# Reading mutations in a minibinder against a plasmid stabilization protein

The binder covers a surface built from two helices and a strand of its target, a plasmid stabilization protein from Pseudomonadota. Leucines and aromatic side chains lie there among charged and polar ones.

Target sequence: MTYSLHRGAELDLLEAAKFYRQEGGAKLANRFLNEFERVAKLLVEFPGIGTPAEGRRRVHPLHDFPYSLIYRENGGHIRILVVRGHFRDPGHGESRR

Starting binder, 63 residues: SLEEAYAAAEELKKMPPKEARERLRKIIKDSGNGARLFPILWEDDSDEFAKVRKAYDEVKAEA

The predicted pose of the binder on its target:
């Protein structure tokens, strides 16, 4: 399986990892990144489990963290467009393709 | 795993730029490893990863 990240989603992950490192050290940041990877791989296996959203996107939350993945599926490939914190502006990353 | 991503980052730091780009192409093709690697390479602005960050961006631009 493969998935890919839009550059904005890479920056979203970096921002979140920095936040959690600041809040709970490397251990908390690593737990966040592990949960991201778990969900990203889950979406590869089951692309349709996310809630439909605008622009052929789907949204699926991370477990234990207030973040969601916004993604598209193309022929078995998952493209993650946004890693969005729930308190963040809902329009964050909506122009990403 | 995260430990594997940290190890890869250290190895990339030691490589000549051409070899690092080839290794990064393989890592990014497998996507999951690339996603873990990005936060490690950009976690701070240290010069020790500057060449690797440039190579990462070059490989991403090829895709």
């Amino acid at each position: 399986m493969t998935y890919s990240l839009h550059r904005g989603a890479e920056l979203d992950l970096l921002e979140a990892a920095k936040f959690y490192r600041q809040e709970g050290g490397a251990k908390l940041a690593n737990r966040f990144l592990n949960e991201f990877e778990r969900v990203a791989k889950l979406l590869v296996e089951f692309p349709g489990i996310g809630t439909p959203a605008e622009g052929r996107r789907r949204v699926h939350p991370l477990h234990d963290f207030p973040y969601s993945l916004i993604y598209r599926e193309n022929g078995g490939h998952i493209r993650i467009l946004v890693v969005r914190g729930h308190f963040r502006d809902p329009g964050h990353g909506e122009s990403r393709r | 795993s995260l430990e594997e991503a940290y190890a890869a980052a250290e190895e990339l730091k030691k490589m000549p730029p051409k070899e690092a780009r080839e290794r990064l192409r393989k890592i990014i093709k497998d996507s999951g490893n690339g996603a873990r690697l990005f936060p490690i390479l950009w976690e701070d602005d240290s010069d020790e990863f500057a060449k690797v960050r440039k190579a990462y961006d070059e490989v991403k631009a090829e895709a």

The binder's third helix makes most of the initial contact, reaching from Tyr3 and Leu5 on the target's strand across both target helices. Its first and fourth helices also touch the target. Each step is compared with the parent sequence, meaning the best design up to that point. All structures and binding effects here are computed, not measured.

## p.Leu2Phe

Should p.Leu2Phe be a priority when choosing binders to make? Not particularly; predicted binding is about the same.

Leu2, in the binder's first helix, rests against target Asn30, and phenylalanine does likewise. The larger ring finds no new partner, which may explain why it adds nothing. The parent sequence keeps leucine.

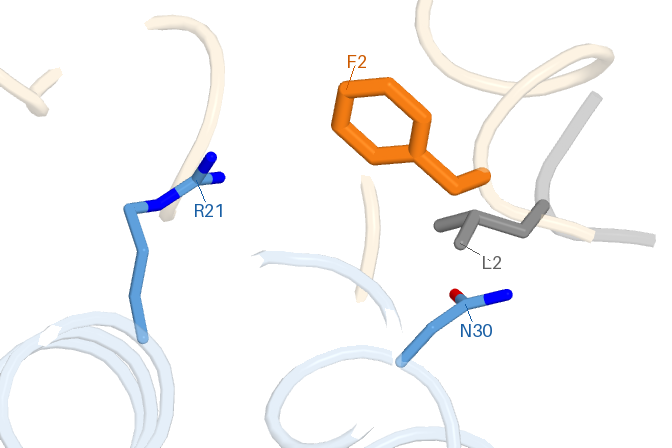
Binder mutation p.Leu2Phe with target Arg21 and Asn30, showing the old side chain in gray, the new in orange and target residues in blue. Throughout, dashed lines are the polar contacts of just the one model drawn; the text counts only contacts that most of the models share.

## p.Phe38Arg/p.Lys51Asp

How does p.Phe38Arg/p.Lys51Asp look for binding? Very poor; predicted binding deteriorates sharply.

Phe38, in the binder's third helix, lies against target Arg7, Glu10, Leu11 and Leu14, whereas Lys51, in its fourth, has no stable target partner. The variant cannot be placed reliably, so its contacts are unknown. Putting a charge beside leucines is a plausible cost, but this pair cannot apportion blame. Both mutations are dropped.

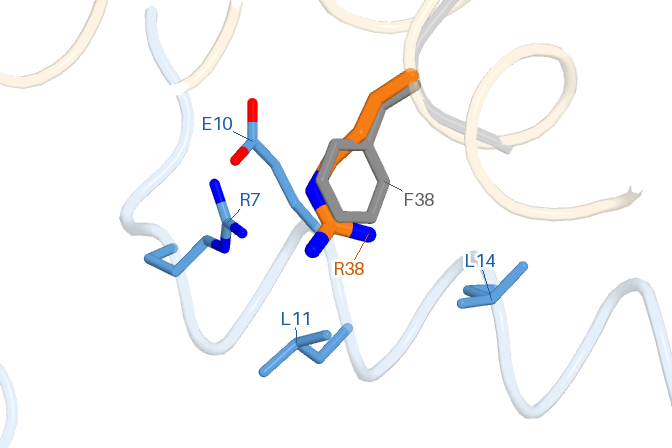
Mutation p.Phe38Arg with target Arg7, Glu10, Leu11 and Leu14, the variant overlaid on the parent's pose.

## p.Phe38Arg

What is the verdict on p.Phe38Arg alone? Detrimental, by prediction.

Again the binder's placement is uncertain. Replacing the ring is enough to do harm, probably because arginine covers the target's leucines poorly. The larger loss in the previous step suggests that p.Lys51Asp adds a cost there, which the contacts do not explain.

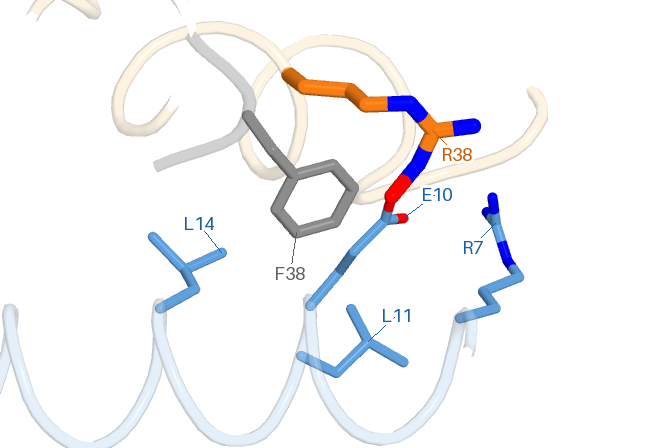
Mutation p.Phe38Arg with target Arg7, Glu10, Leu11 and Leu14.

## p.Lys29Thr

Is there reason to prioritize p.Lys29Thr? None in particular; modelled binding is essentially unchanged.

Lys29, in the binder's second helix, only grazes target Thr2, and threonine makes no lasting contact. Little seems to be at stake here, and the parent sequence stands.

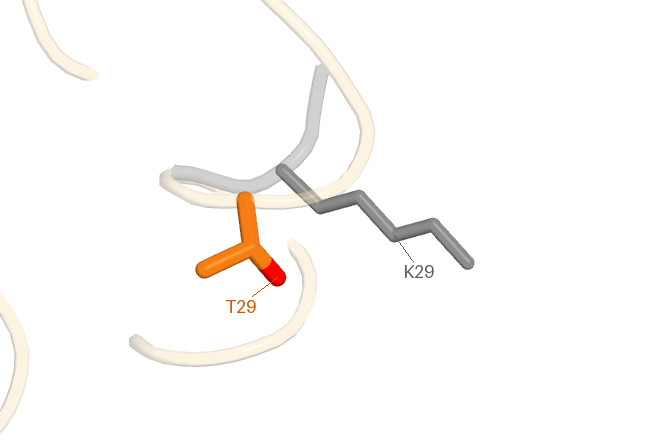
Mutation p.Lys29Thr, with no target residue near enough to draw.

## p.Glu43Thr

How does p.Glu43Thr look? Poor; binding is expected to weaken.

Glu43, in the binder's third helix, forms a salt bridge with target Arg21. Threonine is shorter and uncharged, so it cannot supply that pairing. This is the likely cost, although the variant yields no dependable structure of the complex to check. Glutamate stays.

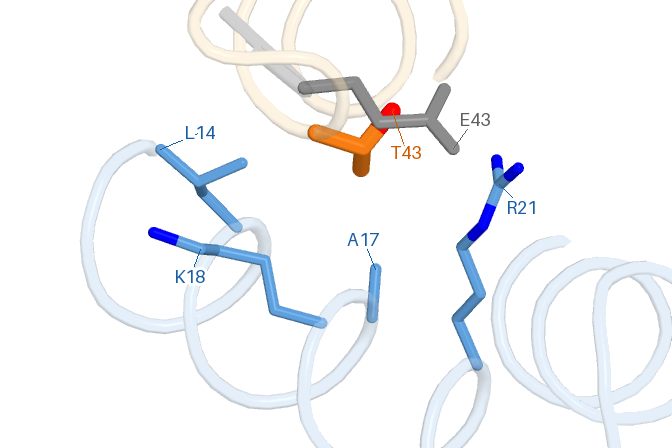
Mutation p.Glu43Thr with target Leu14, Ala17, Lys18 and Arg21.

## p.Pro39Val

What is the verdict on p.Pro39Val? Strongly beneficial, by prediction.

Pro39, in the binder's third helix, only brushes target Leu14 and Leu33. Valine settles against both and reaches target Leu13. Elsewhere, binder Arg36 gains a hydrogen bond to target Asn30, and binder Glu43 meets target Lys18.

A branched hydrocarbon suits this leucine patch. Replacing proline also restores a backbone amide hydrogen, which may steady the helix. The mutation enters the parent sequence.

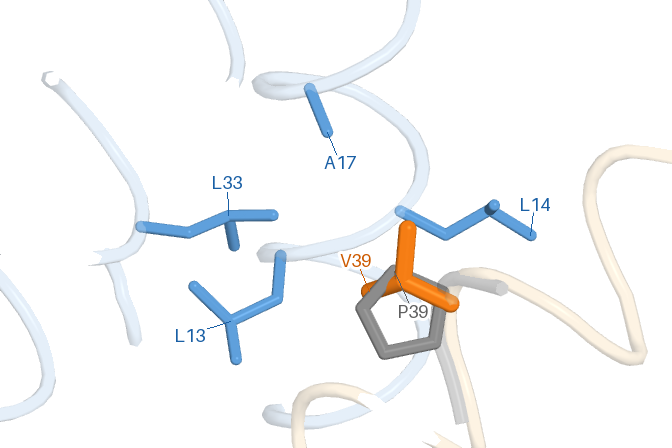
Mutation p.Pro39Val with target Leu13, Leu14, Ala17 and Leu33.

## p.Gly32Trp

Does p.Gly32Trp deserve priority? No; predicted binding falls.

Gly32, early in the binder's third helix, lightly touches target Tyr3 and Glu37. Tryptophan leans on target Glu37 and Lys41, while binder Phe38 loses target Leu14. The added bulk seems to trade hydrophobic packing for less useful contact with charged residues, and glycine is retained.

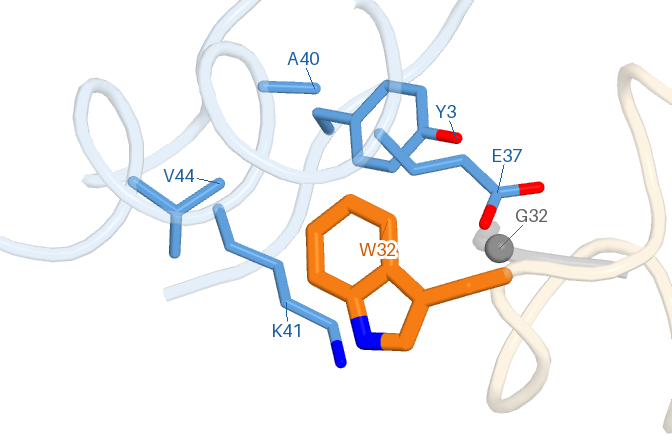
Mutation p.Gly32Trp with target Tyr3, Glu37, Ala40, Lys41 and Val44.

## p.Phe38Ile

How does p.Phe38Ile look for binding? Very poor; computed binding deteriorates greatly.

Where the binder's phenylalanine spans target Arg7, Glu10, Leu11 and Leu14, isoleucine keeps only Glu10. Binder Val39 also exchanges target Leu13 for Ala17. Being hydrophobic is apparently insufficient at position 38, where the ring's reach and flat face seem to matter. Phenylalanine stays.

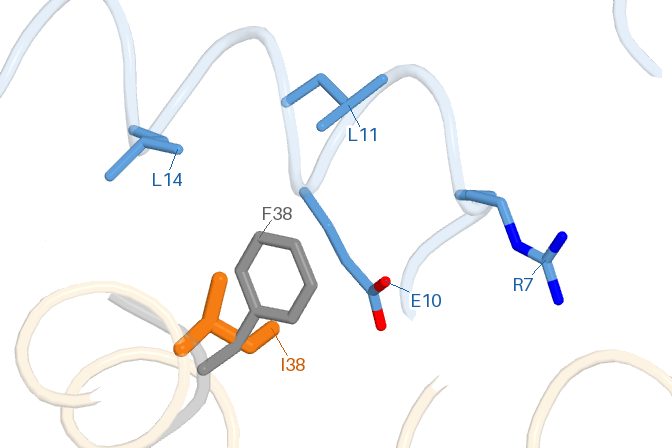
Mutation p.Phe38Ile with target Arg7, Glu10, Leu11 and Leu14.

## p.Ser31Gln/p.Ala35Phe

What is the verdict on p.Ser31Gln/p.Ala35Phe? Beneficial, according to the prediction.

Both positions lie in the binder's third helix. Ala35 touches only target Leu5 in the parent sequence, whereas phenylalanine meets target Leu13, Leu33, Phe36 and Glu37. Binder Ser31 rests on target Tyr3 and shares a backbone hydrogen bond with it, but glutamine merely skims that residue.

Binder Leu2 and Glu3 gain hydrogen bonds to target Asn30, and Leu2 reaches target Leu33. Meanwhile binder Arg36, Val39 and Glu43 lose their respective contacts with target Asn30, Leu13 and Lys18. Filling hydrophobic space at position 35 is an attractive explanation, but neither mutation is isolated. Both are carried forward.

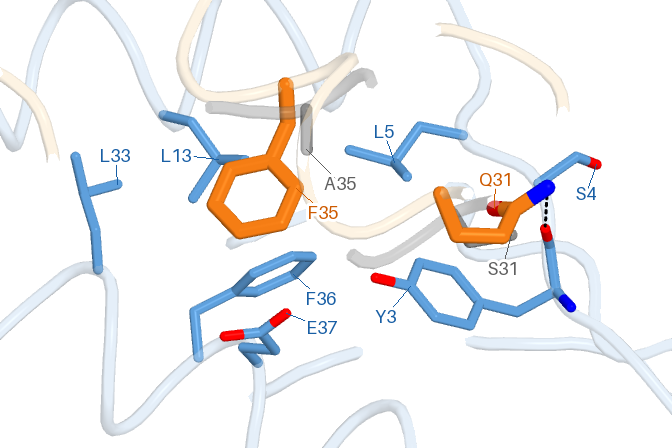
Mutations p.Ser31Gln/p.Ala35Phe with target Tyr3, Leu5, Leu13, Leu33, Phe36 and Eu37's neighbourhood, including Ser4.

## p.Phe35Met

Should p.Phe35Met be prioritized? Yes; predicted binding rises.

Methionine keeps target Leu13, Leu33 and Phe36, leaves Glu37 and recovers Leu5. Its flexible, nonpolar chain probably fits this hydrophobic pocket better than a rigid ring.

The gain comes even though binder Val39 loses target Ala17, binder Tyr56 loses its hydrogen bond to target Glu10, and binder Asp30 approaches the similarly charged target Glu37. Met35 joins the parent sequence.

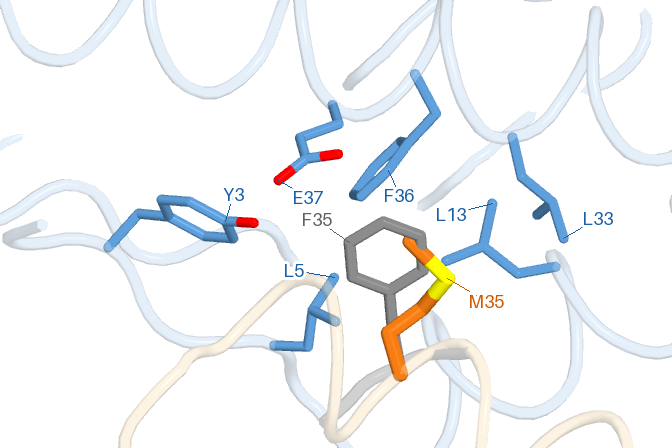
Mutation p.Phe35Met with target Tyr3, Leu5, Leu13, Leu33, Phe36 and Glu37.

## p.Met35Arg/p.Glu43Pro

How does p.Met35Arg/p.Glu43Pro look? Very poor; modelled binding drops steeply.

The binder shifts on the target. Its Arg35 forms a salt bridge with target Glu10 and touches Leu13, Leu14 and Leu33, abandoning Leu5 and Phe36. Binder Pro43 still meets target Arg21, but without the salt bridge or the Lys18 contact. Binder Leu2 slides to target Ala26 and Lys27.

A charge among leucines and a proline within a helix could each be costly. Neither mutation is kept.

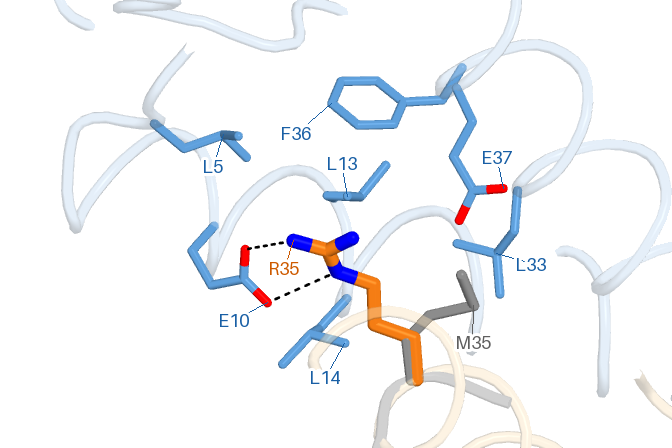
Mutation p.Met35Arg with target residues including Leu5, Glu10, Leu13 and Leu33, the old binder overlaid on the new pose.

## p.Gln31Trp

What is the verdict on p.Gln31Trp? Severely detrimental, by prediction.

In the current parent sequence, binder Gln31 rests against target Tyr3. Tryptophan keeps that contact and adds target Phe36, Glu37, Ala40 and Lys41. However, binder Met35 loses target Leu5, and binder Phe38 loses target Leu14. As at position 32, a big ring appears to win local contact at the expense of central packing. Glutamine stays.

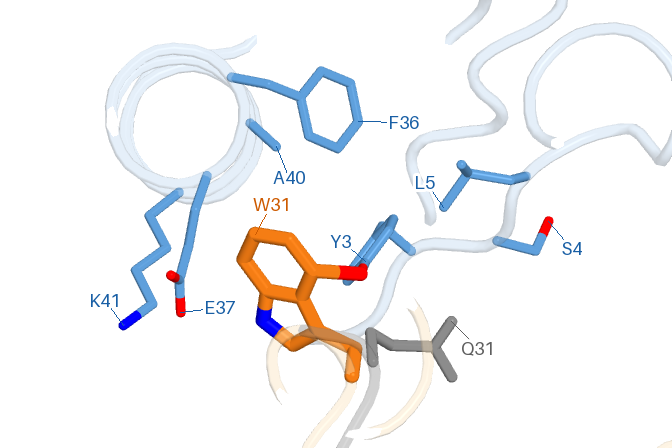
Mutation p.Gln31Trp with target residues including Tyr3, Phe36, Glu37, Ala40 and Lys41.

## p.Gln31Asp/p.Trp42Tyr

Is p.Gln31Asp/p.Trp42Tyr worth prioritizing? No; predicted binding falls a long way.

Binder Asp31 stays against target Tyr3 and adds a hydrogen bond to its backbone. Further along the third helix, binder Trp42 only grazes target Arg7 and Leu14, whereas tyrosine sits against Leu14. Binder Tyr56 also regains its hydrogen bond to target Glu10. These apparent gains do not explain the result, and neither mutation can be singled out. Both are dropped.

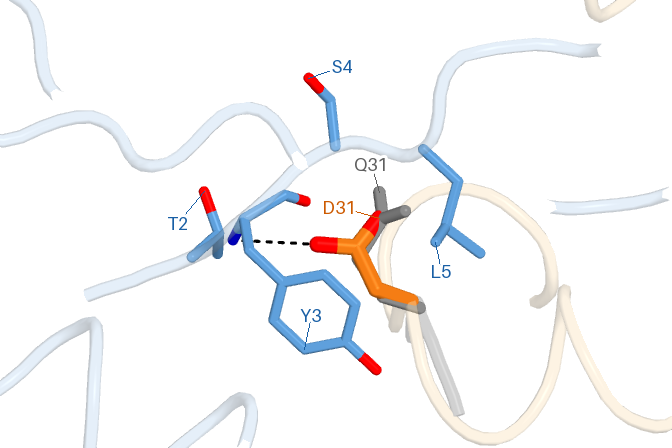
Mutation p.Gln31Asp with target Thr2, Tyr3, Ser4 and Leu5.

## p.Met35Tyr

How does p.Met35Tyr look for binding? Very poor; a large deterioration is predicted.

Tyrosine retains target Leu13, Leu33 and Phe36 and hydrogen-bonds to Glu37, but gives up Leu5. Binder Gln31 also loses target Tyr3, while binder Tyr56 bonds to target Glu10. A rigid ring with a polar tip probably fits this pocket badly enough to outweigh the new hydrogen bonds. Methionine remains.

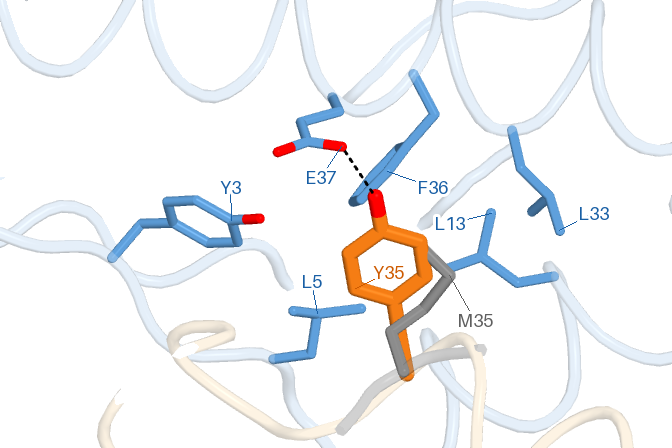
Mutation p.Met35Tyr with target Tyr3, Leu5, Leu13, Leu33, Phe36 and Glu37.

## p.Met35Arg

What is the verdict on p.Met35Arg alone? Highly detrimental to computed binding.

Arginine hydrogen-bonds to target Tyr3 and lies along Leu5, Leu13 and Phe36, but loses Leu33. Binder Phe38 loses target Leu11, and the salt bridge from binder Asp57 to target Arg7 breaks. Burying a charge in a nonpolar pocket is the likely penalty, and it is large even without proline at binder position 43.

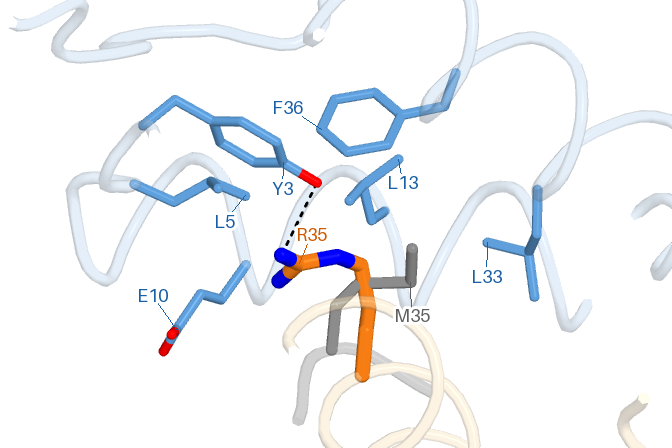
Mutation p.Met35Arg with target Tyr3, Leu5, Glu10, Leu13, Leu33 and Phe36.

## p.Phe38Ile alongside Gln31 and Met35

Should p.Phe38Ile be prioritized now that the parent sequence carries Gln31 and Met35? No; expected binding again falls sharply.

Isoleucine once more holds only target Glu10, losing Arg7, Leu11 and Leu14. Binder Trp42 moves against target Leu14, apparently without making up the loss. The preference for phenylalanine holds in both backgrounds.

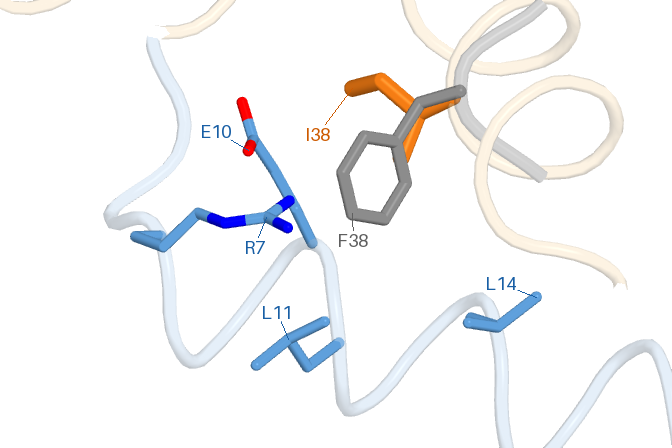
Mutation p.Phe38Ile with target Arg7, Glu10, Leu11 and Leu14.

## p.Asp30Arg

How does p.Asp30Arg look? Very poor; predicted binding deteriorates greatly.

Asp30, in the loop before the binder's third helix, lies near target Glu37, so reversing its charge might seem helpful. Yet arginine finds no stable partner. Binder Phe38 loses target Leu14, although binder Tyr56 regains its bond to target Glu10. Aspartate may help set up the start of the helix, but the contacts alone do not explain so large a loss. The mutation is dropped.

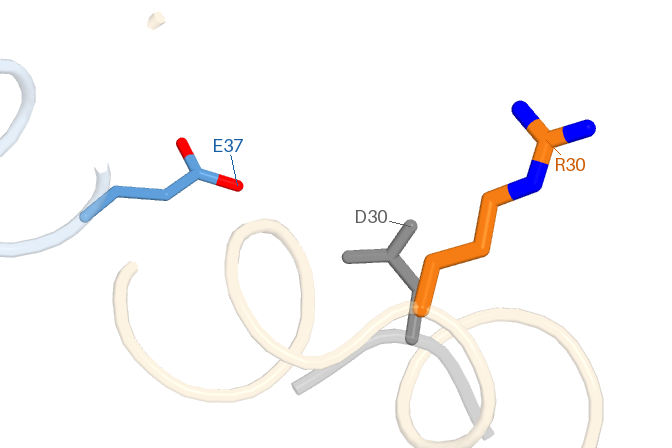
Mutation p.Asp30Arg with target Glu37.

## The design carrying p.Ser31Gln/p.Ala35Met/p.Pro39Val

The best design overall comes from the p.Phe35Met step. It is predicted to bind far better than the start, and its interface is modelled with confidence.

Final sequence: SLEEAYAAAEELKKMPPKEARERLRKIIKDQGNGMRLFVILWEDDSDEFAKVRKAYDEVKAEA

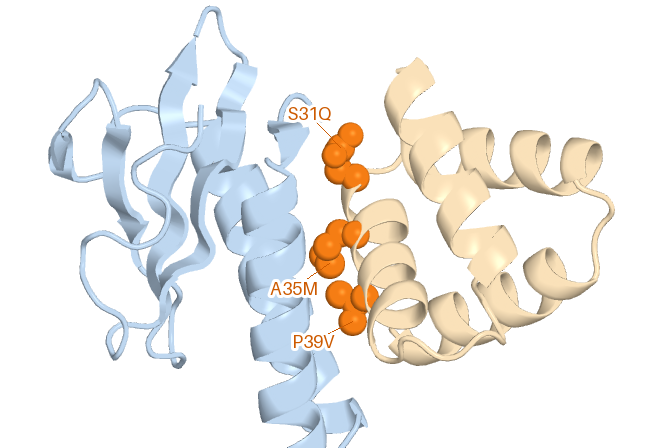
The whole final complex, with the target pale blue, the binder pale orange and the side chains of p.Ser31Gln/p.Ala35Met/p.Pro39Val as orange spheres.

## What this target wants from a binder

The predictions favor a hydrophobic face on the binder's third helix, with a particular shape at each position. Position 35 does best with flexible, nonpolar methionine among target Leu5, Leu13, Leu33 and Phe36. Position 38 favors a phenylalanine ring spanning target Arg7, Glu10, Leu11 and Leu14. Position 39 strongly prefers valine to proline beside target Leu14.

Around that face, the predictions favor glutamate at binder position 43, paired with target Arg21. Binder Arg36, Asp57 and Lys60 form salt bridges with target Glu37, Arg7 and Glu10 respectively, though no step tests them directly. Binder Leu2 and Glu3 hold target Asn30.

The predictions argue against arginine at binder positions 30, 35 and 38, tyrosine at 35, isoleucine at 38 and tryptophan at 31 or 32. Variants that add hydrogen bonds or outlying contacts while loosening the packing of binder Met35 or Phe38 repeatedly fare worse, so that packing is the first thing to protect.